The binder covered a surface of the target, a DUF2442 domain-containing protein, that ran from the N-terminal loop across several strands to a helix near the C-terminus. Exposed tryptophans lay there among acidic and basic side chains. The binder was a minibinder of 66 residues, facing the target with three strands and its second helix.

Target sequence: MLATKPITTLIESVSYEAKGRCFEISLDNGSKLLVPVDLLVMELWEDGQLKAVPRPTDAQLSTVQVWSGGRSIDIDCIKQNFGLEQLLRAVAS

Starting binder sequence: MDYLFTVLARESKAEEFIEIAKSLGVVPVGPAEYLDDGYIFLRLAADSKKTQEDAFEILNEILYNQ

Computed backbone of the complex, before any changes:
Amino acid sequence: MLATKPITTLIESVSYEAKGRCFEISLDNGSKLLVPVDLLVMELWEDGQLKAVPRPTDAQLSTVQVWSGGRSIDIDCIKQNFGLEQLLRAVAS
Amino acid sequence: MDYLFTVLARESKAEEFIEIAKSLGVVPVGPAEYLDDGYIFLRLAADSKKTQEDAFEILNEILYNQ
Repeated sequence: MLATKPITTLIESVSYEAKGRCFEISLDNGSKLLVPVDLLVMELWEDGQLKAVPRPTDAQLSTVQVWSGGRSIDIDCIKQNFGLEQLLRAVAS
Repeated sequence: MDYLFTVLARESKAEEFIEIAKSLGVVPVGPAEYLDDGYIFLRLAADSKKTQEDAFEILNEILYNQ
């Protein structure tokens, strides 16, 4: 089953679980993915440099939404966007 | 250019993907992340959320149709 192509499933829903500080992601193939926020690299592009985002609050993280037709999740208030490929590789490491 | 995003690309197609991304109005930022399976993550920046969304969709469509 491991193909030389990227995965073809899409994100159906996402929610932030504050107790575990993780995103719970449901895929359209019935699988669920739990992604600890600390595994994600959160950066801003400022003055020609990548700079770390200050530690996001639970309130900020709770605004996460499915984006781009299920190909990513977005946290608009802190300008963070993570594609499904990024999310999968983050937890597989 | 406040709207960062990341796309998966085939390592063998990286220069082509970067040129396509530039034509869509986004620029590469920071180093690419090389993965151990023939893919890379390209980090890109857009000057608006619309440009970010449009570029992300187009680049993913190209990847998934290869």

All structures and effects on binding described here were computed, not measured. In each round a script made changes to the template, meaning the best design up to that point. Target residues are labelled as such, and all others belong to the binder.

## Round 1: positions 6 and 56

Thr6Val/Phe56Met was about level with the starting design by the score, and the template stayed as it was. On the first strand, Val6 still touched target Gln86 but had no hydroxyl for the hydrogen bond. In the second helix, Met56 kept the phenylalanine's contacts with target Ser68 and Ser72 and lost the one with target Arg71. Both replacements may have preserved enough bulk to be tolerated.

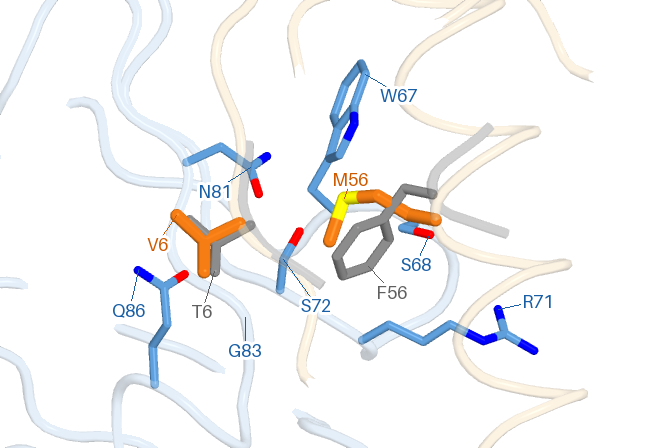
Phe56Met and Thr6Val with target Ser68, Arg71, Ser72 and Gln86, showing old side chains in gray, new ones in orange and target residues in blue. Throughout, dashed lines are the polar contacts of just the one model drawn; some don't hold up in repeat predictions, and the text doesn't count them.

## Round 2: positions 42 and 64

Leu42Ile/Tyr64Arg was predicted to strengthen binding and became the template. Near the end of the second helix, Tyr64 had rested against target Pro6 and Arg71 and hydrogen-bonded to target Glu85. Arg64 formed a salt bridge with that glutamate, lay against target Ile7 and hydrogen-bonded to the backbone of target Thr9. Nearby, Asn60 gained a hydrogen bond to target Glu85.

Position 42, on the third strand, had no steady target contact before or after. The arginine, able to engage both an acid and a loop backbone, was the likelier source of the gain, although it was not tested alone.

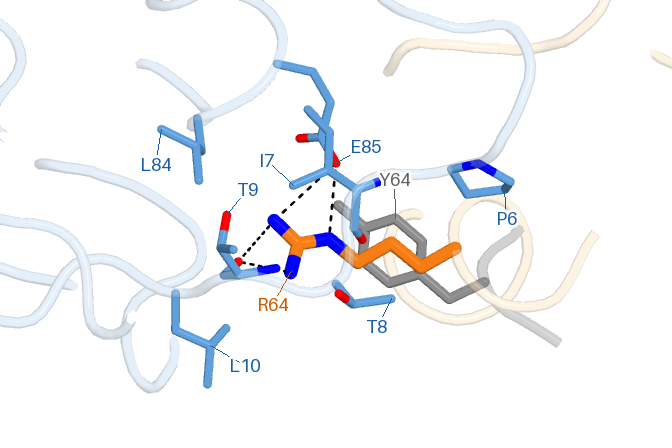
Tyr64Arg with target Pro6, Ile7, Thr9 and Glu85.

## Round 3: positions 29 and 37

Val29Ile/Asp37Glu was far inferior to the template by the score. Both positions lay in loops. Ile29 touched target Trp45 as valine had, but Glu37 exchanged the aspartate's salt bridge with target Arg89 for a hydrogen bond to target Thr4. Leu8 also came away from target Glu85 and Arg89. Since the charge was unchanged, the extra methylene may have misplaced the carboxylate.

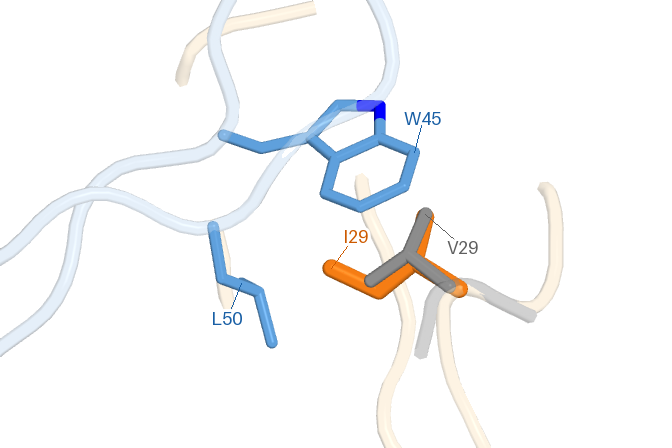
Val29Ile beside target Trp45 and Leu50.

## Round 4: positions 4 and 64

Leu4Ser/Arg64Glu was predicted to weaken binding. On the first strand, Leu4 had nestled against target Glu43, Leu44 and Leu50, whereas the small serine only grazed the glutamate. Reversing the charge at position 64 created a salt bridge with target Arg71 but removed the links to target Ile7, Thr9 and Glu85. The new ion pair apparently could not cover the combined losses.

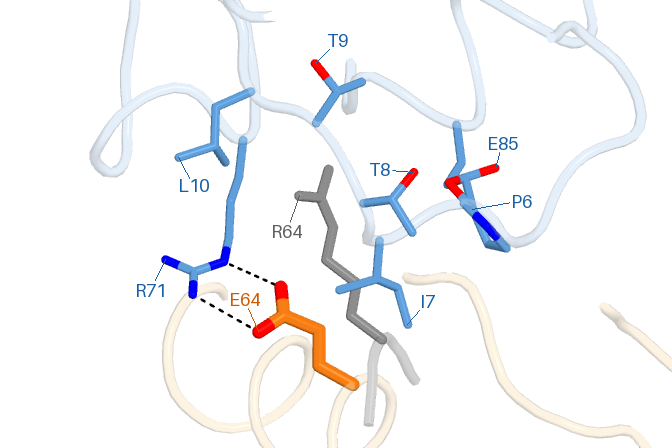
Arg64Glu with target Ile7, Thr9, Arg71 and Glu85.

## Round 5: positions 4 and 64

Leu4Ile/Arg64Phe also came out inferior by the score. Ile4 touched target Leu44 and Trp45 but no longer reached target Glu43 or Leu50. Phe64 leaned on target Pro6, with no polar group to replace the arginine's salt bridge or hydrogen bond. Hydrophobic character alone seemed insufficient at one or both sites.

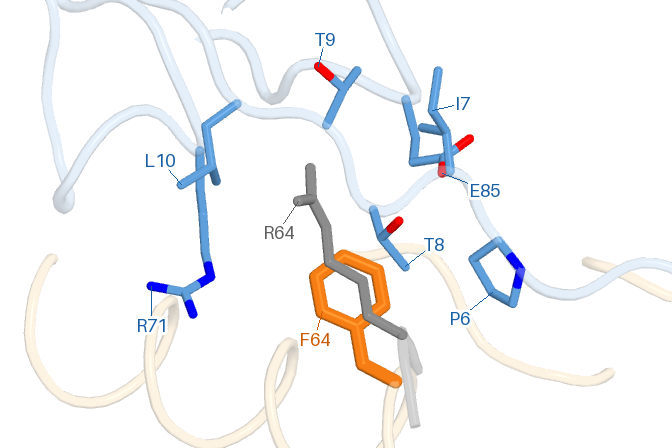
Arg64Phe with target Pro6, Ile7, Thr9 and Glu85.

## Round 6: positions 35 and 53

Leu35Asp/Glu53Tyr was predicted to be very harmful. In the second helix, Tyr53 kept the contact with target Trp67 and added target Ser68. On the second strand, Asp35 still touched target Arg89, but that arginine lost its salt bridge with Asp37 and its contact with Leu8. Leucine may have suited the aliphatic stem of the arginine better than a short acid did.

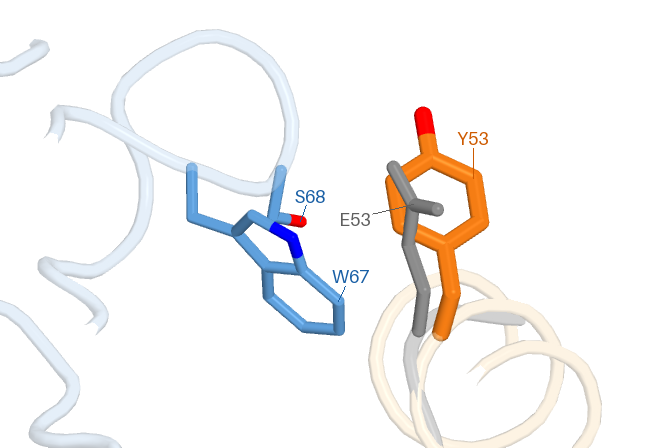
Glu53Tyr beside target Trp67 and Ser68.

## Round 7: positions 39 and 63

With Tyr39Arg/Leu63Arg, predicted binding weakened sharply. Arg63 turned a simple contact between the second helix and target Glu85 into a salt bridge. On the third strand, Tyr39 had brushed target Thr4 and Arg89, while Arg39 found no steady partner. The bridge from Asp37 to target Arg89 disappeared too, perhaps disturbed by the added positive charge nearby.

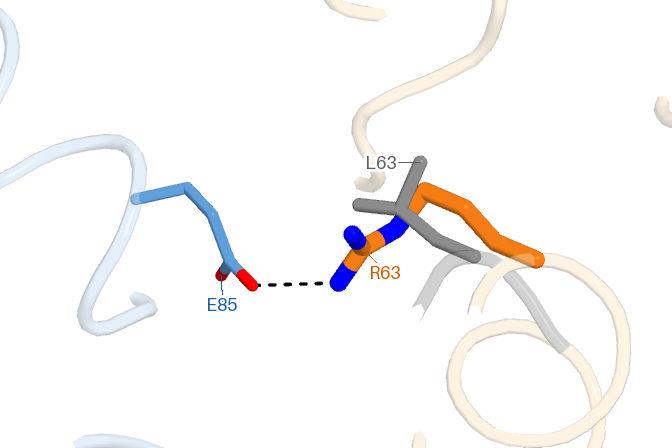
Leu63Arg beside target Glu85.

## Round 8: positions 37 and 53

Asp37Gly/Glu53Lys gave a design far inferior by the score. Lys53 lay against target Trp67 as the glutamate had. Glycine had no side chain to bridge to target Arg89, and Leu8 lost its hold on target Glu85 and Arg89. Glu33 paired with the arginine instead, which did not rescue the design. The contacts pointed more toward position 37 than position 53.

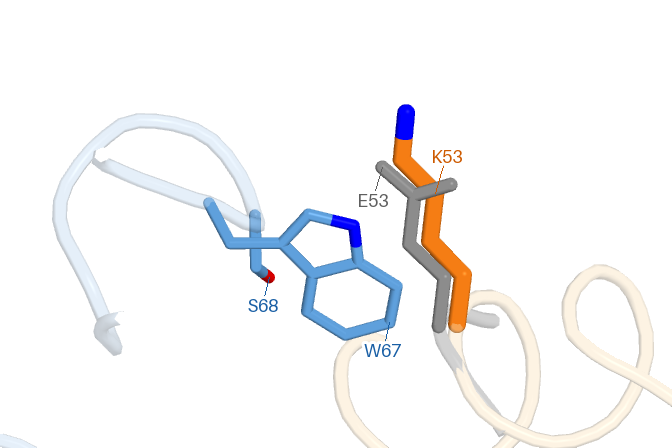
Glu53Lys with target Trp67 and Ser68.

## Round 9: positions 41 and 56

Phe41Leu/Phe56Ile was predicted to weaken binding greatly. From the third strand, Phe41 had covered target Gln86 and Arg89, but leucine made no lasting contact. Phe56 had spanned target Ser68, Arg71, Ser72 and Gly83, of which isoleucine reached only the first. Methionine had been tolerated in round 1, so any cost at position 56 probably reflected shorter reach or branching more than the missing ring.

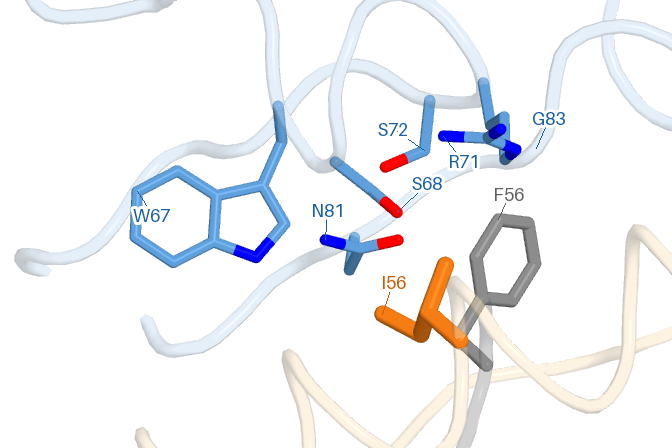
Phe56Ile with target Ser68, Arg71, Ser72 and Gly83.

## Round 10: positions 49 and 61

Lys49Leu/Glu61Asp was predicted to be harmless but brought no gain, so it was not carried forward. Both changes lay in the second helix. Leu49 stayed against target Trp67 while giving up salt bridges with target Asp74 and Asp76, and Asp61 preserved the bridge with target Arg71. The lysine's ion pairs may have been worth little, as is common for charges exposed to water.

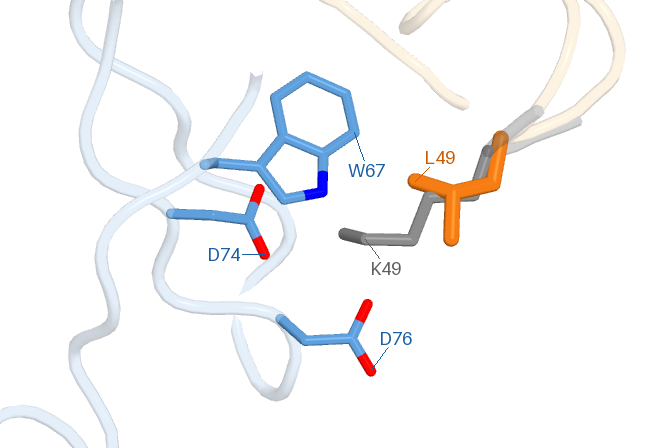
Lys49Leu with target Trp67, Asp74 and Asp76.

## Round 11: positions 4 and 61

Leu4Glu/Glu61Ser was far inferior by the score. The binder could not be placed reliably on the target, so its new contacts were unknown. Judging from the template, Glu4 would have put a negative charge beside target Glu43 and the nonpolar target Leu44 and Leu50. Ser61 could not have kept the salt bridge with target Arg71. Either might have contributed.

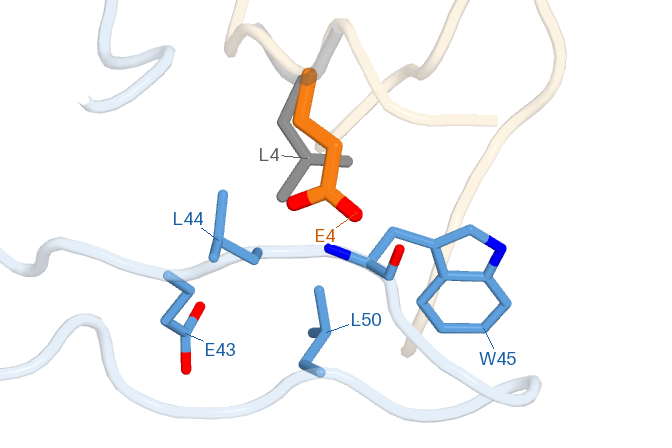
Leu4Glu, laid onto the earlier design's pose, with target Glu43, Leu44, Trp45 and Leu50.

## Round 12: positions 1 and 35

For Met1Val/Leu35Asp, the prediction was much weaker binding. At the binder's N-terminus, valine replaced a faint contact with target Trp45 by one with target Lys79. Asp35 stayed against target Arg89 and this time formed a salt bridge with it, while Glu61 lost its packing against target Arg71. These contacts did not explain so large a drop, though it echoed the earlier round containing Leu35Asp.

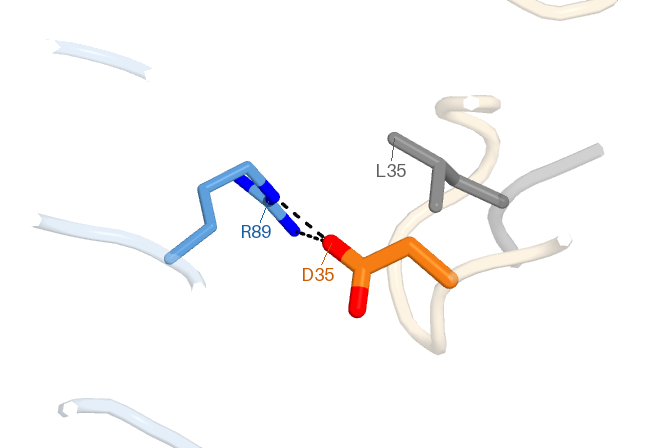
Leu35Asp beside target Arg89.

## Round 13: positions 35 and 64

Leu35Val/Arg64Tyr was predicted to be harmful. The restored tyrosine touched target Pro6 and hydrogen-bonded to target Glu85 and the backbone of target Ile7, but could not supply a salt bridge. Val35 still met target Arg89, although Asp37 lost its bridge to that residue and Leu8 its contact. The result fitted a preference for arginine at position 64 without isolating it.

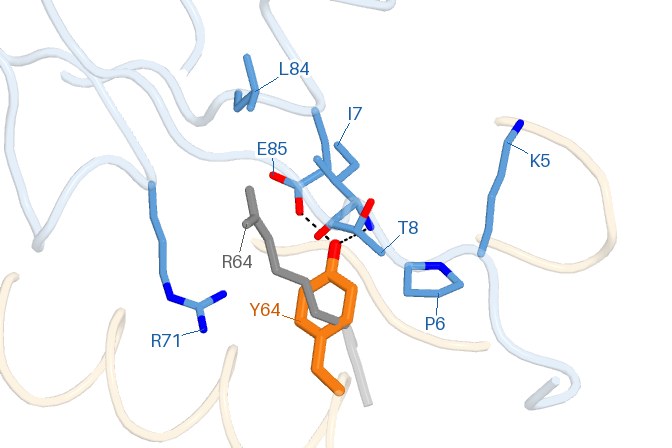
Arg64Tyr with target Pro6, Ile7 and Glu85.

## Round 14: positions 37 and 53

Asp37Met/Glu53Arg proved inferior by the score, and by a wide margin. Arg53 maintained the contact with target Trp67. The uncharged Met37 lay against target Thr4, leaving target Arg89 to pair with Glu33, and Leu8 again parted from target Glu85 and Arg89. The resemblance to round 8 suggested that Asp37 helped hold this part of the interface together.

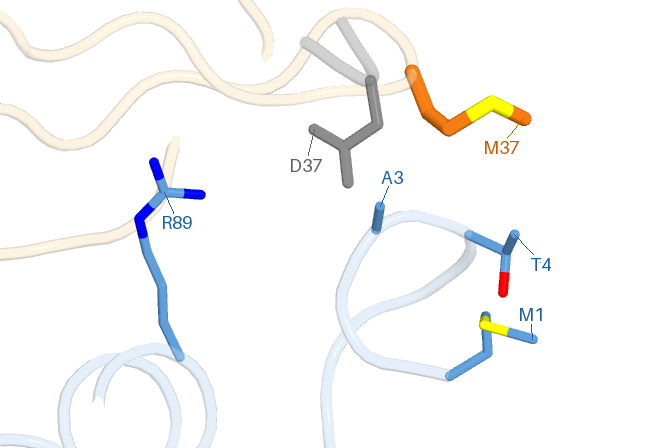
Asp37Met with target Met1, Ala3, Thr4 and Arg89.

## Round 15: positions 10 and 35

Arg10Lys/Leu35Val was predicted to weaken binding substantially. On the first strand, Arg10 had only skimmed target Thr4, and lysine made no steady contact. Val35 remained against target Arg89, which gained a salt bridge from Asp36. The contacts offered no clear cause, but every design that replaced Leu35 had fallen behind its template.

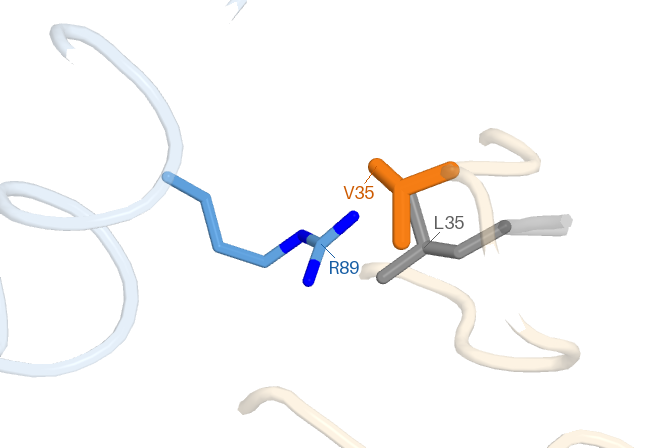
Leu35Val beside target Arg89.

## Round 16: positions 1 and 37

The pair Met1Phe/Asp37Pro was predicted to be very harmful. Phe1, like the methionine, made only glancing contact with target Trp45. Proline removed the salt bridge with target Arg89 and may also have constrained the loop. Once more Leu8 separated from target Glu85 and Arg89, and Phe56 from target Gly83.

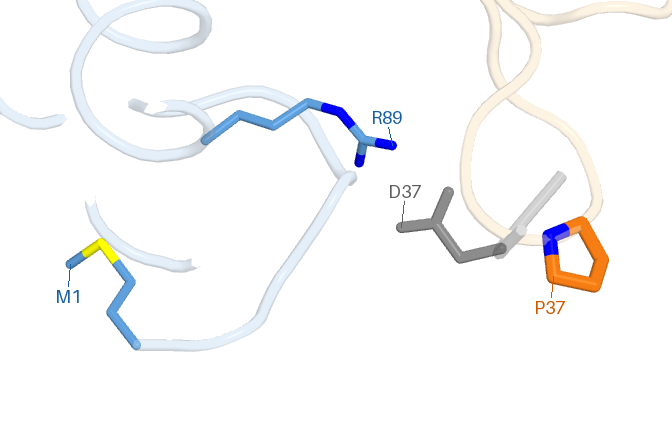
Asp37Pro with target Met1 and Arg89.

## Round 17: positions 45 and 53

Ala45Ile/Glu53Lys was superior by the score and became the template. On the third strand, Ala45 had scarcely reached target Trp45, whereas the larger isoleucine settled against it. Lys53 kept the contact with target Trp67. Elsewhere, Glu57 met target Ser68 and Asn60 hydrogen-bonded to target Arg71. The gain came even though Asp2 and Tyr3 lost packing against target Lys79 and Arg64 drew near the like-charged target Arg71.

Covering more of the tryptophan was a plausible cause, but neither change was tested alone. The result also suggested that Glu53Lys had not been the main problem in round 8.

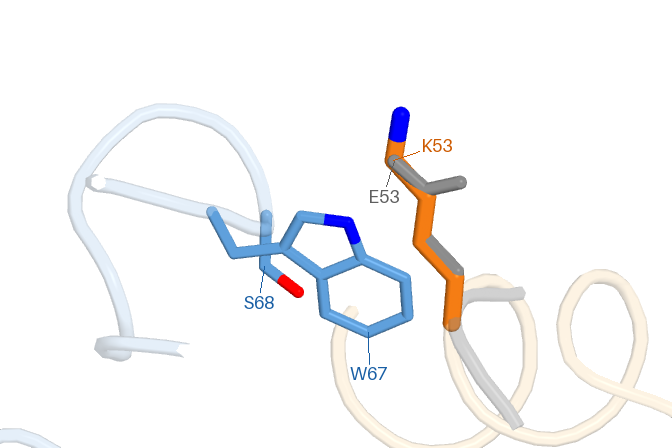
Glu53Lys beside target Trp67 and Ser68.

## Round 18: positions 37 and 43

Asp37Leu/Arg43Leu was predicted to weaken binding relative to the new template. Leu37 touched target Met1 in place of bridging to target Arg89. On the third strand, Arg43 had paired with target Glu43 and lain along target Leu50, while Leu43 kept only a slight contact with the latter. Each change removed a salt bridge, and their costs could not be separated.

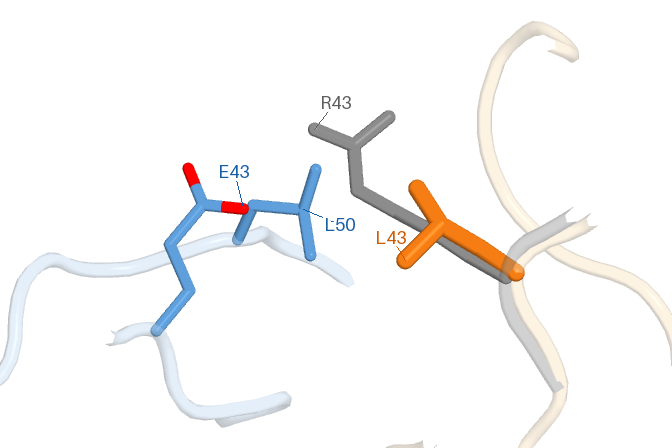
Arg43Leu with target Glu43 and Leu50.

## The final design

The best design was the template from round 17, which carried Leu42Ile/Ala45Ile/Glu53Lys/Tyr64Arg and was far superior to the start by the score.

Final binder sequence: MDYLFTVLARESKAEEFIEIAKSLGVVPVGPAEYLDDGYIFIRLIADSKKTQKDAFEILNEILRNQ

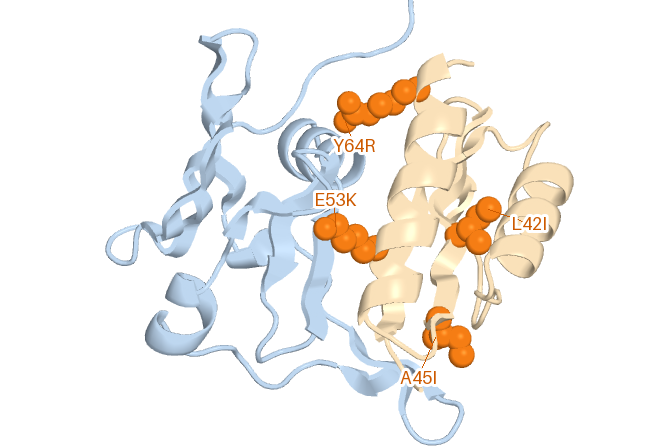
The whole final complex, with the target in pale blue, the binder in pale orange and the side chains that differ from the start as orange spheres.

## What the predictions favored

Because the changes came in pairs, preferences at single positions remained inferences. The most consistent centred on target Arg89, where the predictions favored a short acid, Asp37, together with nonpolar contacts from Leu8, Leu35 and Phe41. Every design that replaced Asp37 or Leu35 was inferior, even with substitutes as similar as glutamate or valine.

Around target Leu44, Trp45 and Leu50, they favored hydrophobic side chains, with leucine at position 4 and isoleucine at position 45, alongside Arg43 paired with target Glu43. In the second helix they favored arginine at position 64, linking target Glu85 to the target's N-terminal loop, and a large nonpolar residue such as phenylalanine or methionine at position 56. Either acid served at position 61, opposite target Arg71. Positions 49 and 53 touched target Trp67 with every side chain tried and appeared less demanding about charge.

The predictions argued against polar residues at position 4, against shrinking both phenylalanines at positions 41 and 56, and against disturbing the group around target Arg89, even in exchange for a new salt bridge.